User: The target is the arabinose operon regulatory protein from Enterobacterales: MIEACQYVTNHLASEVKIEEVARHVCLSPSRLAHLFREQMGVNLLRWREDQRVIRAKLLLQTTQEPIASVGREVGYDDQLYFSRVFRKRVGVSPSDFRRRNQDAHDSLAAQTAWPLARSAIS

The starting minibinder is: MSREERRQREEFERLIEKLRKRYERAKRKGDIRALKRAAQDAIDLSEYMGDAQPEALAEGMKLAEEVKEVIEELRRQ

This is the structural model for those sequences.
Amino acid sequence: MIEACQYVTNHLASEVKIEEVARHVCLSPSRLAHLFREQMGVNLLRWREDQRVIRAKLLLQTTQEPIASVGREVGYDDQLYFSRVFRKRVGVSPSDFRRRNQDAHDSLAAQTAWPLARSAIS
Amino acid sequence: MSREERRQREEFERLIEKLRKRYERAKRKGDIRALKRAAQDAIDLSEYMGDAQPEALAEGMKLAEEVKEVIEELRRQ
């Protein structure tokens, strides 16, 4: 299953089918579906959706790319579908998530920048 | 329906059709081992879709039940 997860992650934005992943790891599609759920606790499509959402959160927090572009970059070419998936998994829309996190980031940065020299202790 | 959902459904339909052909061959031969594998494969493929496509899940589970009935019929003979 480690190889299957790596393959999916390496092609996260692509239309990757279970048949393609199964060929890569030398399993039938049914056997891959069974083992993936058994070992990962969720099915392959749900796991990929989770990874796409994780990467979308990062892009929303660290870039100003349009929401539709973030969606495409993580593998959703329909912005409405991306927004529905994201809201289902995160609890808020992508634009609300970005606004809340960038507002918090800007507020924290203002607090840390004004009176403080940045000192990082690892 | 999104493009992603349509692609997933089309892949599921192809896999179920291949499985149905395998099931029909196993049924003609009375091959209980192959029928058991086909029933489990139907369950596994149905769960691959998960909650994302309830109709596909229901279709695969219905096939699994159909195959189980054939197994029981063959065991009575």
């Amino acid at each position: 299953m480690i190889e299957a997860c790596q393959y999916v992650t390496n092609h996260l934005a692509s239309e990757v089918k279970i048949e393609e992943v199964a060929r890569h790891v030398c399993l039938s599609p049914s056997r891959l579906a069974h083992l993936f759920r058994e070992q990962m606790g969720v099915n392959l499509l749900r796991w990929r959706e989770d990874q796409r959402v994780i990467r979308a959160k990062l892009l929303l927090q660290t870039t100003q790319e349009p929401i539709a572009s973030v969606g495409r970059e993580v593998g959703y070419d329909d912005q409405l579908y991306f927004s529905r998936v994201f809201r289902k998994r995160v609890g808020v829309s992508p634009s609300d998530f970005r606004r809340r996190n960038q507002d918090a980031h800007d507020s924290l940065a203002a607090q840390t920048a004004w009176p403080l020299a940045r000192s990082a202790i690892s | 329906m999104s493009r992603e959902e349509r692609r997933q459904r089309e892949e599921f339909e192809r896999l179920i059709e291949k499985l149905r052909k395998r099931y029909e061959r196993a049924k003609r031969k009375g091959d209980i081992r192959a029928l058991k594998r086909a029933a489990q494969d139907a369950i596994d493929l149905s769960e691959y879709m998960g909650d994302a496509q309830p109709e596909a899940l229901a279709e695969g589970m219905k096939l699994a039940e159909e195959v189980k009935e054939v197994i029981e019929e063959l065991r009575r003979q």

Advisor: Every structure and binding outcome here is computed rather than measured.

User: Binder Asp41, in helix 2, rests against target Ser30. Does D41E make this a weaker binder?

Advisor: No, it is predicted to be stronger, and becomes the running best. Glu41 still rests on Ser30. Its longer reach may fit better, though the contacts show no clear cause.

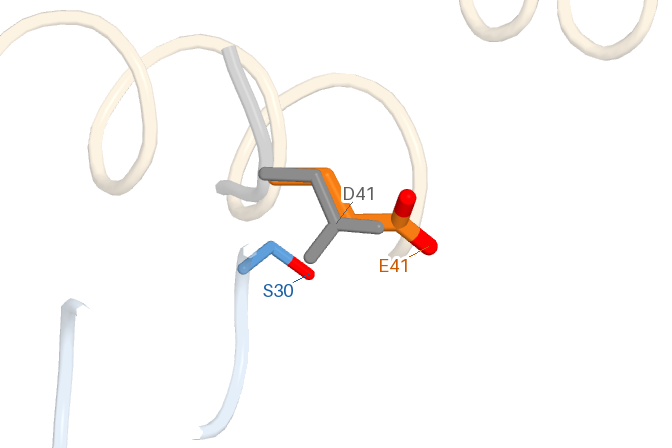
D41E beside target Ser30, with the old side chain gray, the new one orange and the target blue. In every panel, a dashed line is a polar contact in that particular model; the discussion ignores those that don't recur across predictions.

User: Binder Asp44 touches target Ser30 and His34, hydrogen bonding to the latter. Is D44L bad news for binding?

Advisor: Yes, predicted binding suffers badly, and no reliable docking emerges. Leucine's side chain cannot form that hydrogen bond, which probably helps position helix 2.

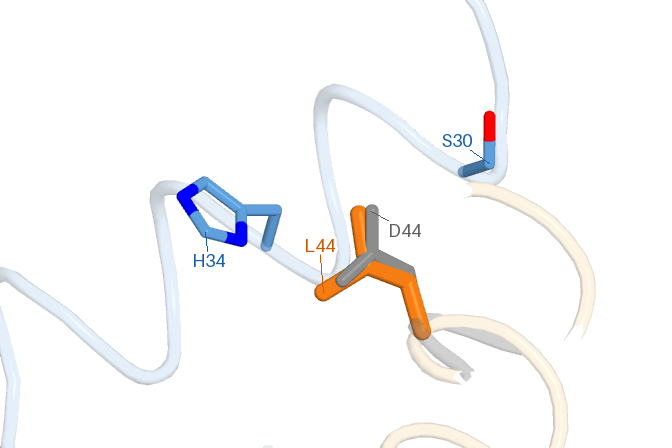
D44L overlaid on the earlier pose, with target Ser30 and His34.

User: Binder Arg14, in helix 1, forms a salt bridge with target Glu19 but sits near positive Lys17. How does R14Y stack up against the running best?

Advisor: Behind it in predicted binding. Tyr14 only grazes Glu19, and binder Glu5 loses a hydrogen bond to target Tyr81. The bridge apparently outweighs any repulsion from Lys17.

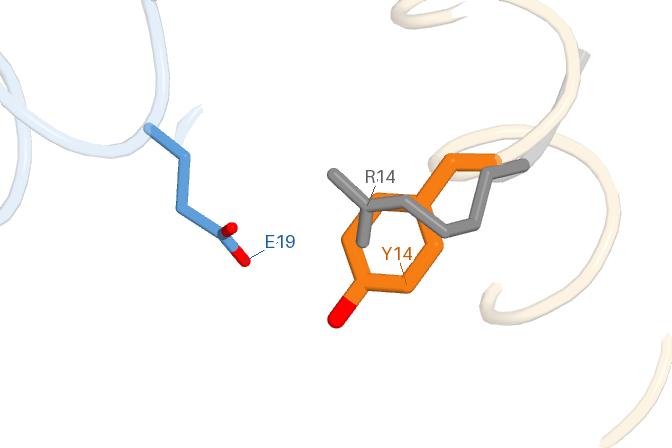
R14Y with target Glu19.

User: Binder Glu47 makes a backbone hydrogen bond to target Asn43. Verdict on E47K?

Advisor: Highly detrimental in the prediction, with no credible complex. Lysine may be repelled by target Arg37, which pairs with Glu47 in the starting design.

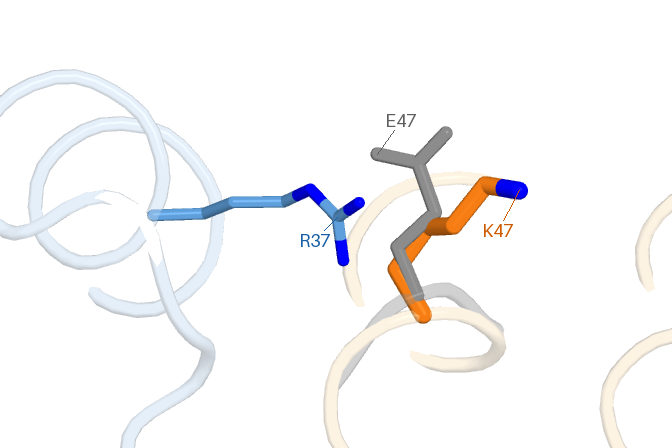
E47K overlaid on the earlier pose, with target Arg37.

User: Binder Glu4 forms salt bridges with target Arg48 and Arg52. Does E4Y weaken or strengthen the association?

Advisor: Neither appreciably, as modelled, so Glu4 stays. Tyr4 lies against target Tyr76 and Tyr81 and hydrogen bonds to the backbone of Asp77 and Asp78. These contacts may offset losing both the bridges and binder Glu5's hydrogen bond to Tyr81.

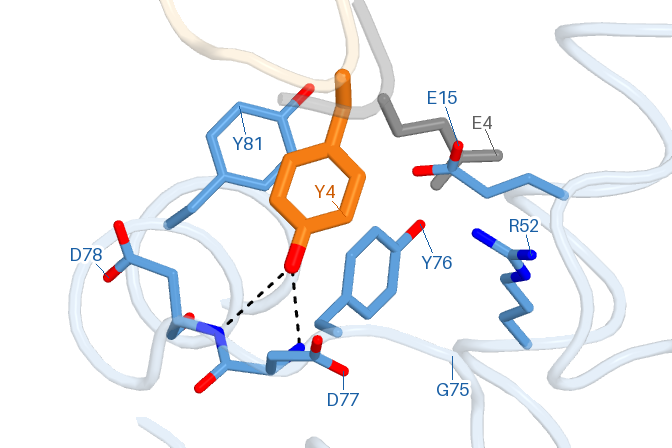
E4Y with target residues including Arg52, Tyr76, Asp77, Asp78 and Tyr81.

User: Binder Leu45 sits against target Pro29 and Ser30. What would you anticipate from L45R?

Advisor: A steep decline in predicted binding. The binder finds no dependable placement, probably because a long, charged side chain suits this proline surface poorly.

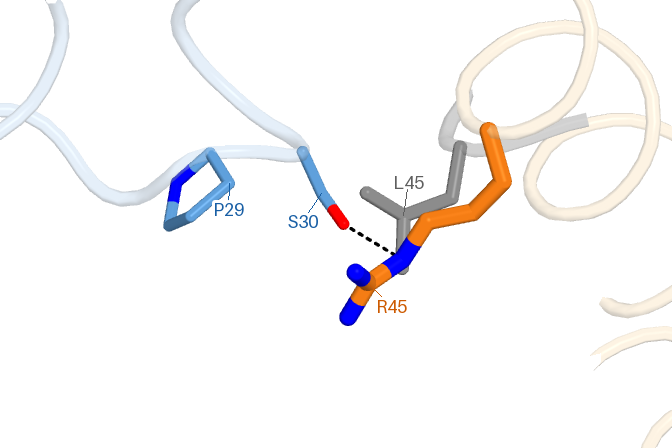
L45R with target Pro29 and Ser30.

User: Back to binder Glu47 and its backbone bond to target Asn43. Does E47D weaken binding?

Advisor: No, predicted binding strengthens, and E47D joins D41E in the running best. Asp47 keeps that bond and nestles against target Arg37, forming a salt bridge. The shorter acid seems to place its charge better, and a preference for negative charge also fits the lysine result.

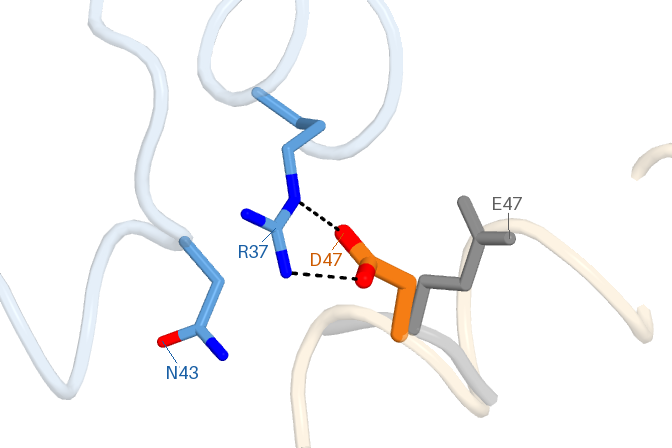
E47D with target Arg37 and Asn43.

User: Binder Glu11 touches target Lys17 and Glu19 and hydrogen bonds to the backbone of Ile18 and Glu19. Is E11D bad news?

Advisor: Yes, computed binding suffers greatly. Asp11 still touches Lys17 and remains near Glu19's negative charge, but the hydrogen bonds vanish. One carbon shorter, it probably cannot reach the backbone.

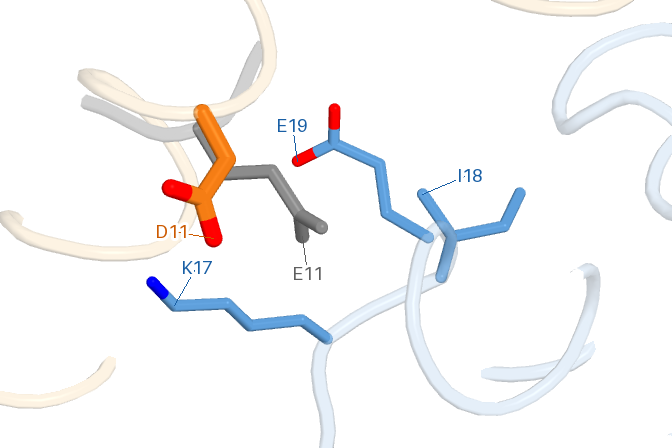
E11D with target Lys17, Ile18 and Glu19.

User: Binder Ser2, in the opening loop, touches target Tyr81. How does S2I compare with the running best?

Advisor: Roughly level in predicted binding, so Ser2 stays. Ile2 touches the same ring, suggesting that extra hydrophobic bulk adds little here.

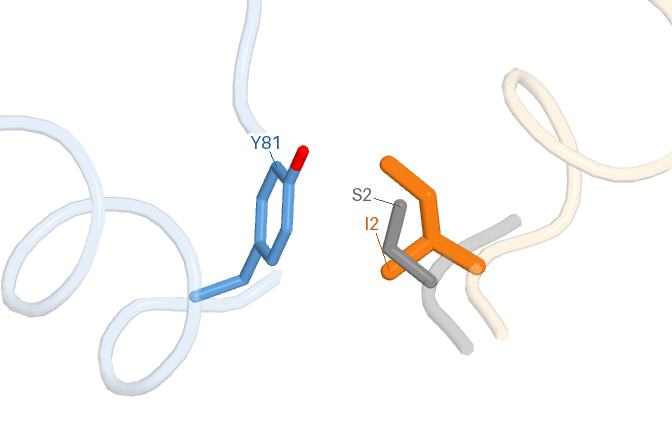
S2I with target Tyr81.

User: Binder Leu15, in helix 1, lies against target Glu19 and Pro29. Verdict on L15E?

Advisor: Predicted to be severely detrimental, leaving no convincing bound arrangement. The change likely sacrifices nonpolar packing while bringing another acid up to Glu19.

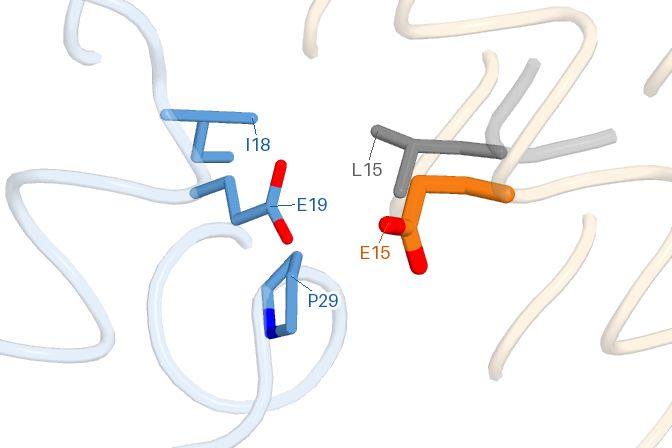
L15E with target Ile18, Glu19 and Pro29.

User: Binder Tyr48, in helix 2, contacts target Ile18, Leu44 and Leu45. Does Y48L weaken or strengthen the association?

Advisor: It strengthens the modelled association and is carried forward. Leu48 meets target Ile18, Ala33 and Leu45. Binder Glu4 gains contact with target Tyr81, and binder Glu11 with target Ile18, while binder Asp47 loses its packing against target Arg37. The smaller, wholly nonpolar side chain may settle better into this hydrophobic patch.

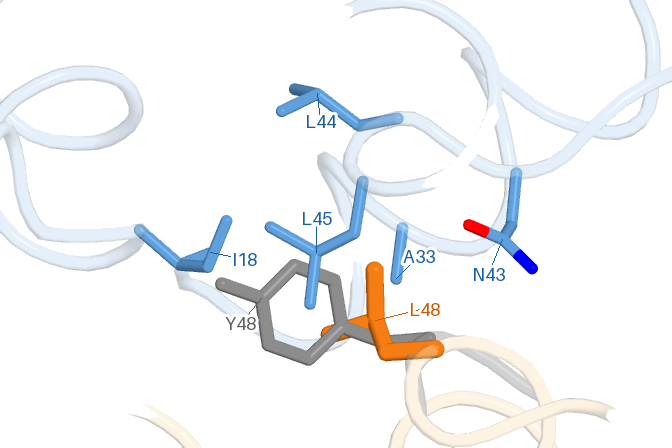
Y48L with target Ile18, Ala33, Asn43, Leu44 and Leu45.

User: Binder Glu41 rests on target Ser30. What would you expect from reverting it with E41D?

Advisor: A large decline in predicted binding, with no trustworthy docking. The starting design does dock with aspartate, so glutamate's reach may matter more alongside E47D and Y48L.

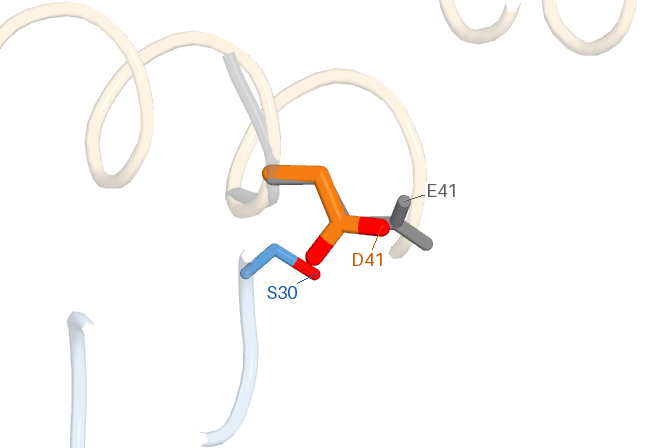
E41D overlaid on the earlier pose, with target Ser30.

User: Does E41F, at that same contact with target Ser30, make a weaker binder?

Advisor: Yes, far weaker by prediction, and its placement is uncertain. A bulky aromatic ring is probably a poor partner for the small, polar serine.

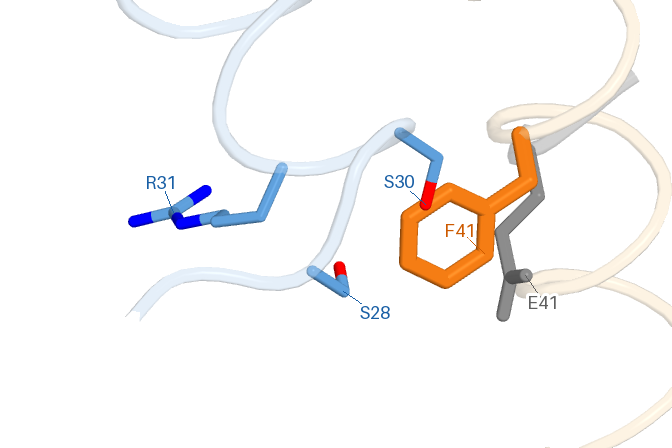
E41F overlaid on the earlier pose, with target Ser28, Ser30 and Arg31.

User: Binder Ala38, in helix 2, has no consistent contact with the target. Is A38V bad news?

Advisor: No, the predicted effect is about neutral, and Ala38 stays. Val38 also lacks a regular partner, which may explain this. Binder Glu41 gains a hydrogen bond to target Ser30, without evident benefit.

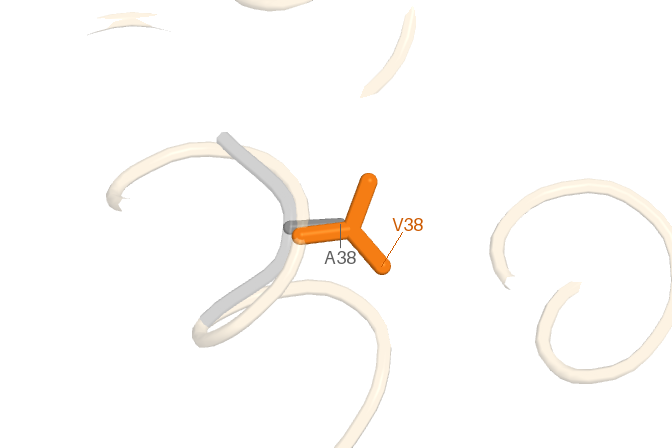
A38V, with no target residue near enough to draw.

User: Binder Glu11 now touches target Lys17 and Ile18, still bonding to the backbone of Ile18 and Glu19. How does E11M stack up?

Advisor: Far behind the running best in predicted binding, without a well-defined complex. Methionine offers length but no carboxylate, so it presumably cannot sustain those bonds.

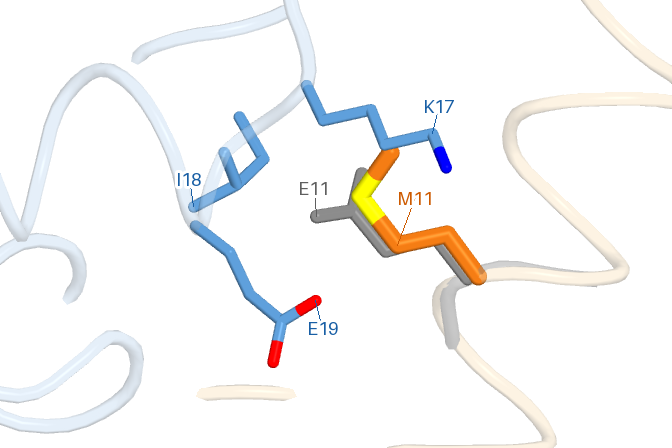
E11M overlaid on the earlier pose, with target Lys17, Ile18 and Glu19.

User: Verdict on E11K, replacing the same backbone-binding glutamate?

Advisor: Strongly detrimental to computed binding, with no reliable placement. Lysine's charged tip cannot accept hydrogen bonds from backbone amides, and target Lys17 may repel it.

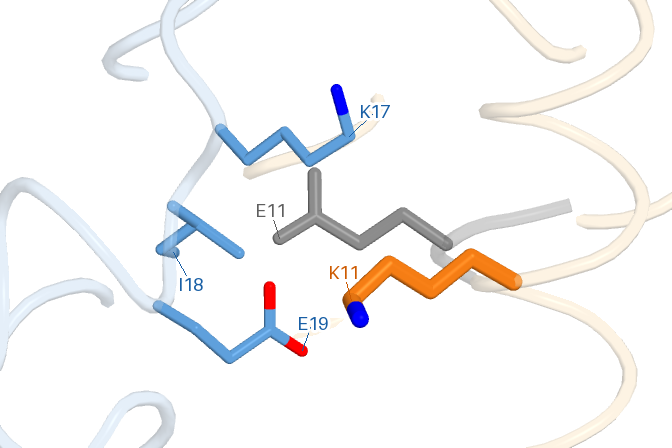
E11K with target Lys17, Ile18 and Glu19.

User: Where binder Glu41 meets target Ser30, does E41V weaken or strengthen the association?

Advisor: It sharply weakens the predicted association, and no convincing complex forms. Valine is short, nonpolar and less comfortable in helices, any of which could contribute.

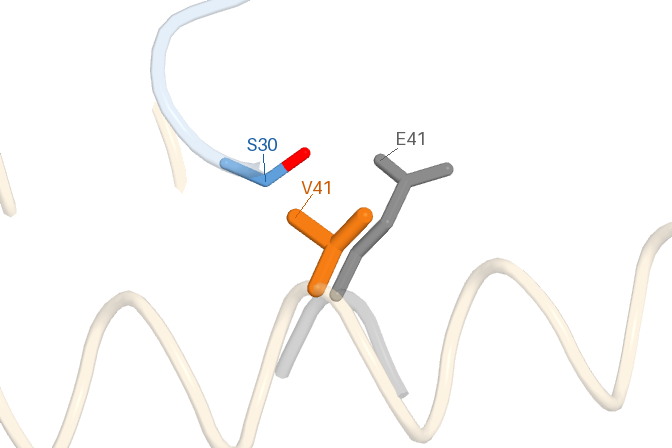
E41V overlaid on the earlier pose, with target Ser30.

User: What would you anticipate from E11N, which puts an amide where binder Glu11 bonds to the target backbone?

Advisor: A major decline in modelled binding. Asn11 touches target Lys17 but makes no backbone bonds, and binder Leu45 loses contact with target Pro29. Together, the variants suggest that this position needs both glutamate's length and its carboxylate.

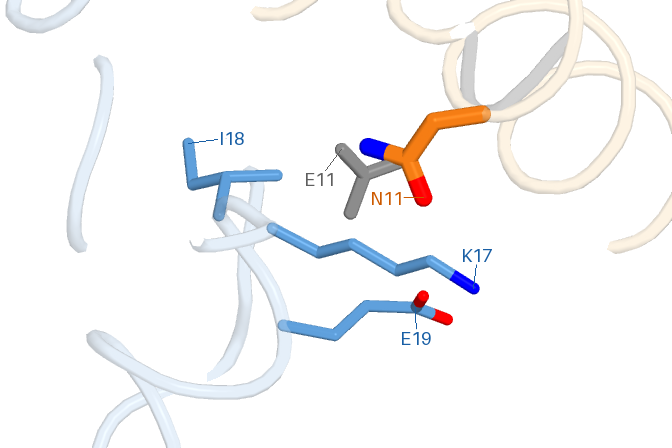
E11N with target Lys17, Ile18 and Glu19.

User: Binder Lys18 forms a salt bridge with target Glu19. Does K18E make a weaker binder?

Advisor: No, predicted binding is essentially unchanged, so Lys18 stays. Glu18 has no lasting target contact, while binder Glu5 gains a salt bridge with target Arg84. The old bridge may be dispensable, or the new one may compensate.

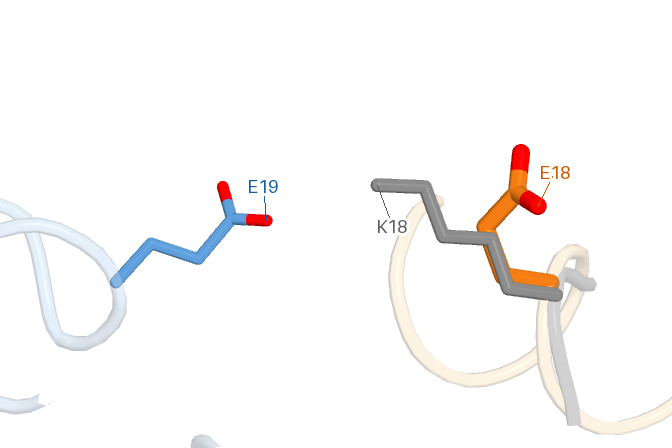
K18E with target Glu19.

User: Which design comes out best overall?

Advisor: The one carrying D41E, E47D and Y48L. It is predicted to bind far better than the start, with a confidently modelled interface: MSREERRQREEFERLIEKLRKRYERAKRKGDIRALKRAAQEAIDLSDLMGDAQPEALAEGMKLAEEVKEVIEELRRQ

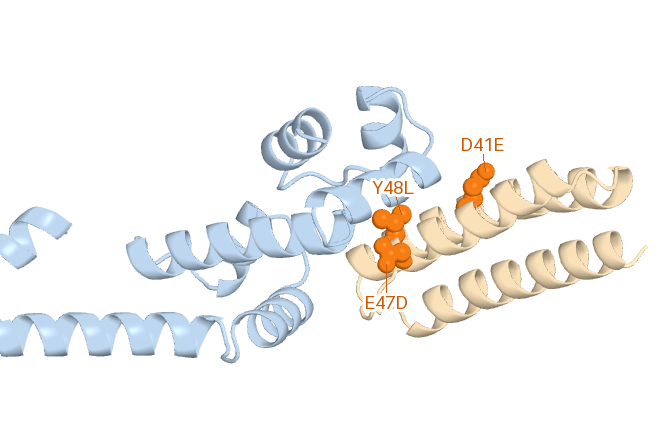
The final complex, with the target pale blue, the binder pale orange and the changed side chains as orange spheres.

User: What does this target want from a binder?

Advisor: The predictions favor glutamate at binder position 11, reaching the backbone of target Ile18 and Glu19. They also favor nonpolar packing, with binder Leu15 and Leu45 against target Pro29, and leucine over tyrosine at binder position 48, against target Ile18, Ala33 and Leu45.

Along helix 2, they favor acids of particular lengths: binder Glu41 at target Ser30, Asp44 at target His34 and Asp47 at target Arg37. Binder Arg14, paired with target Glu19, is preferred to tyrosine. Binder positions 2, 4, 18 and 38 each tolerate the one change tried.

On the binder, the predictions argue against replacing Glu11 or Glu41, even with aspartate, and against putting charge in place of Leu15 or Leu45, a nonpolar residue at 44 or a positive charge at 47.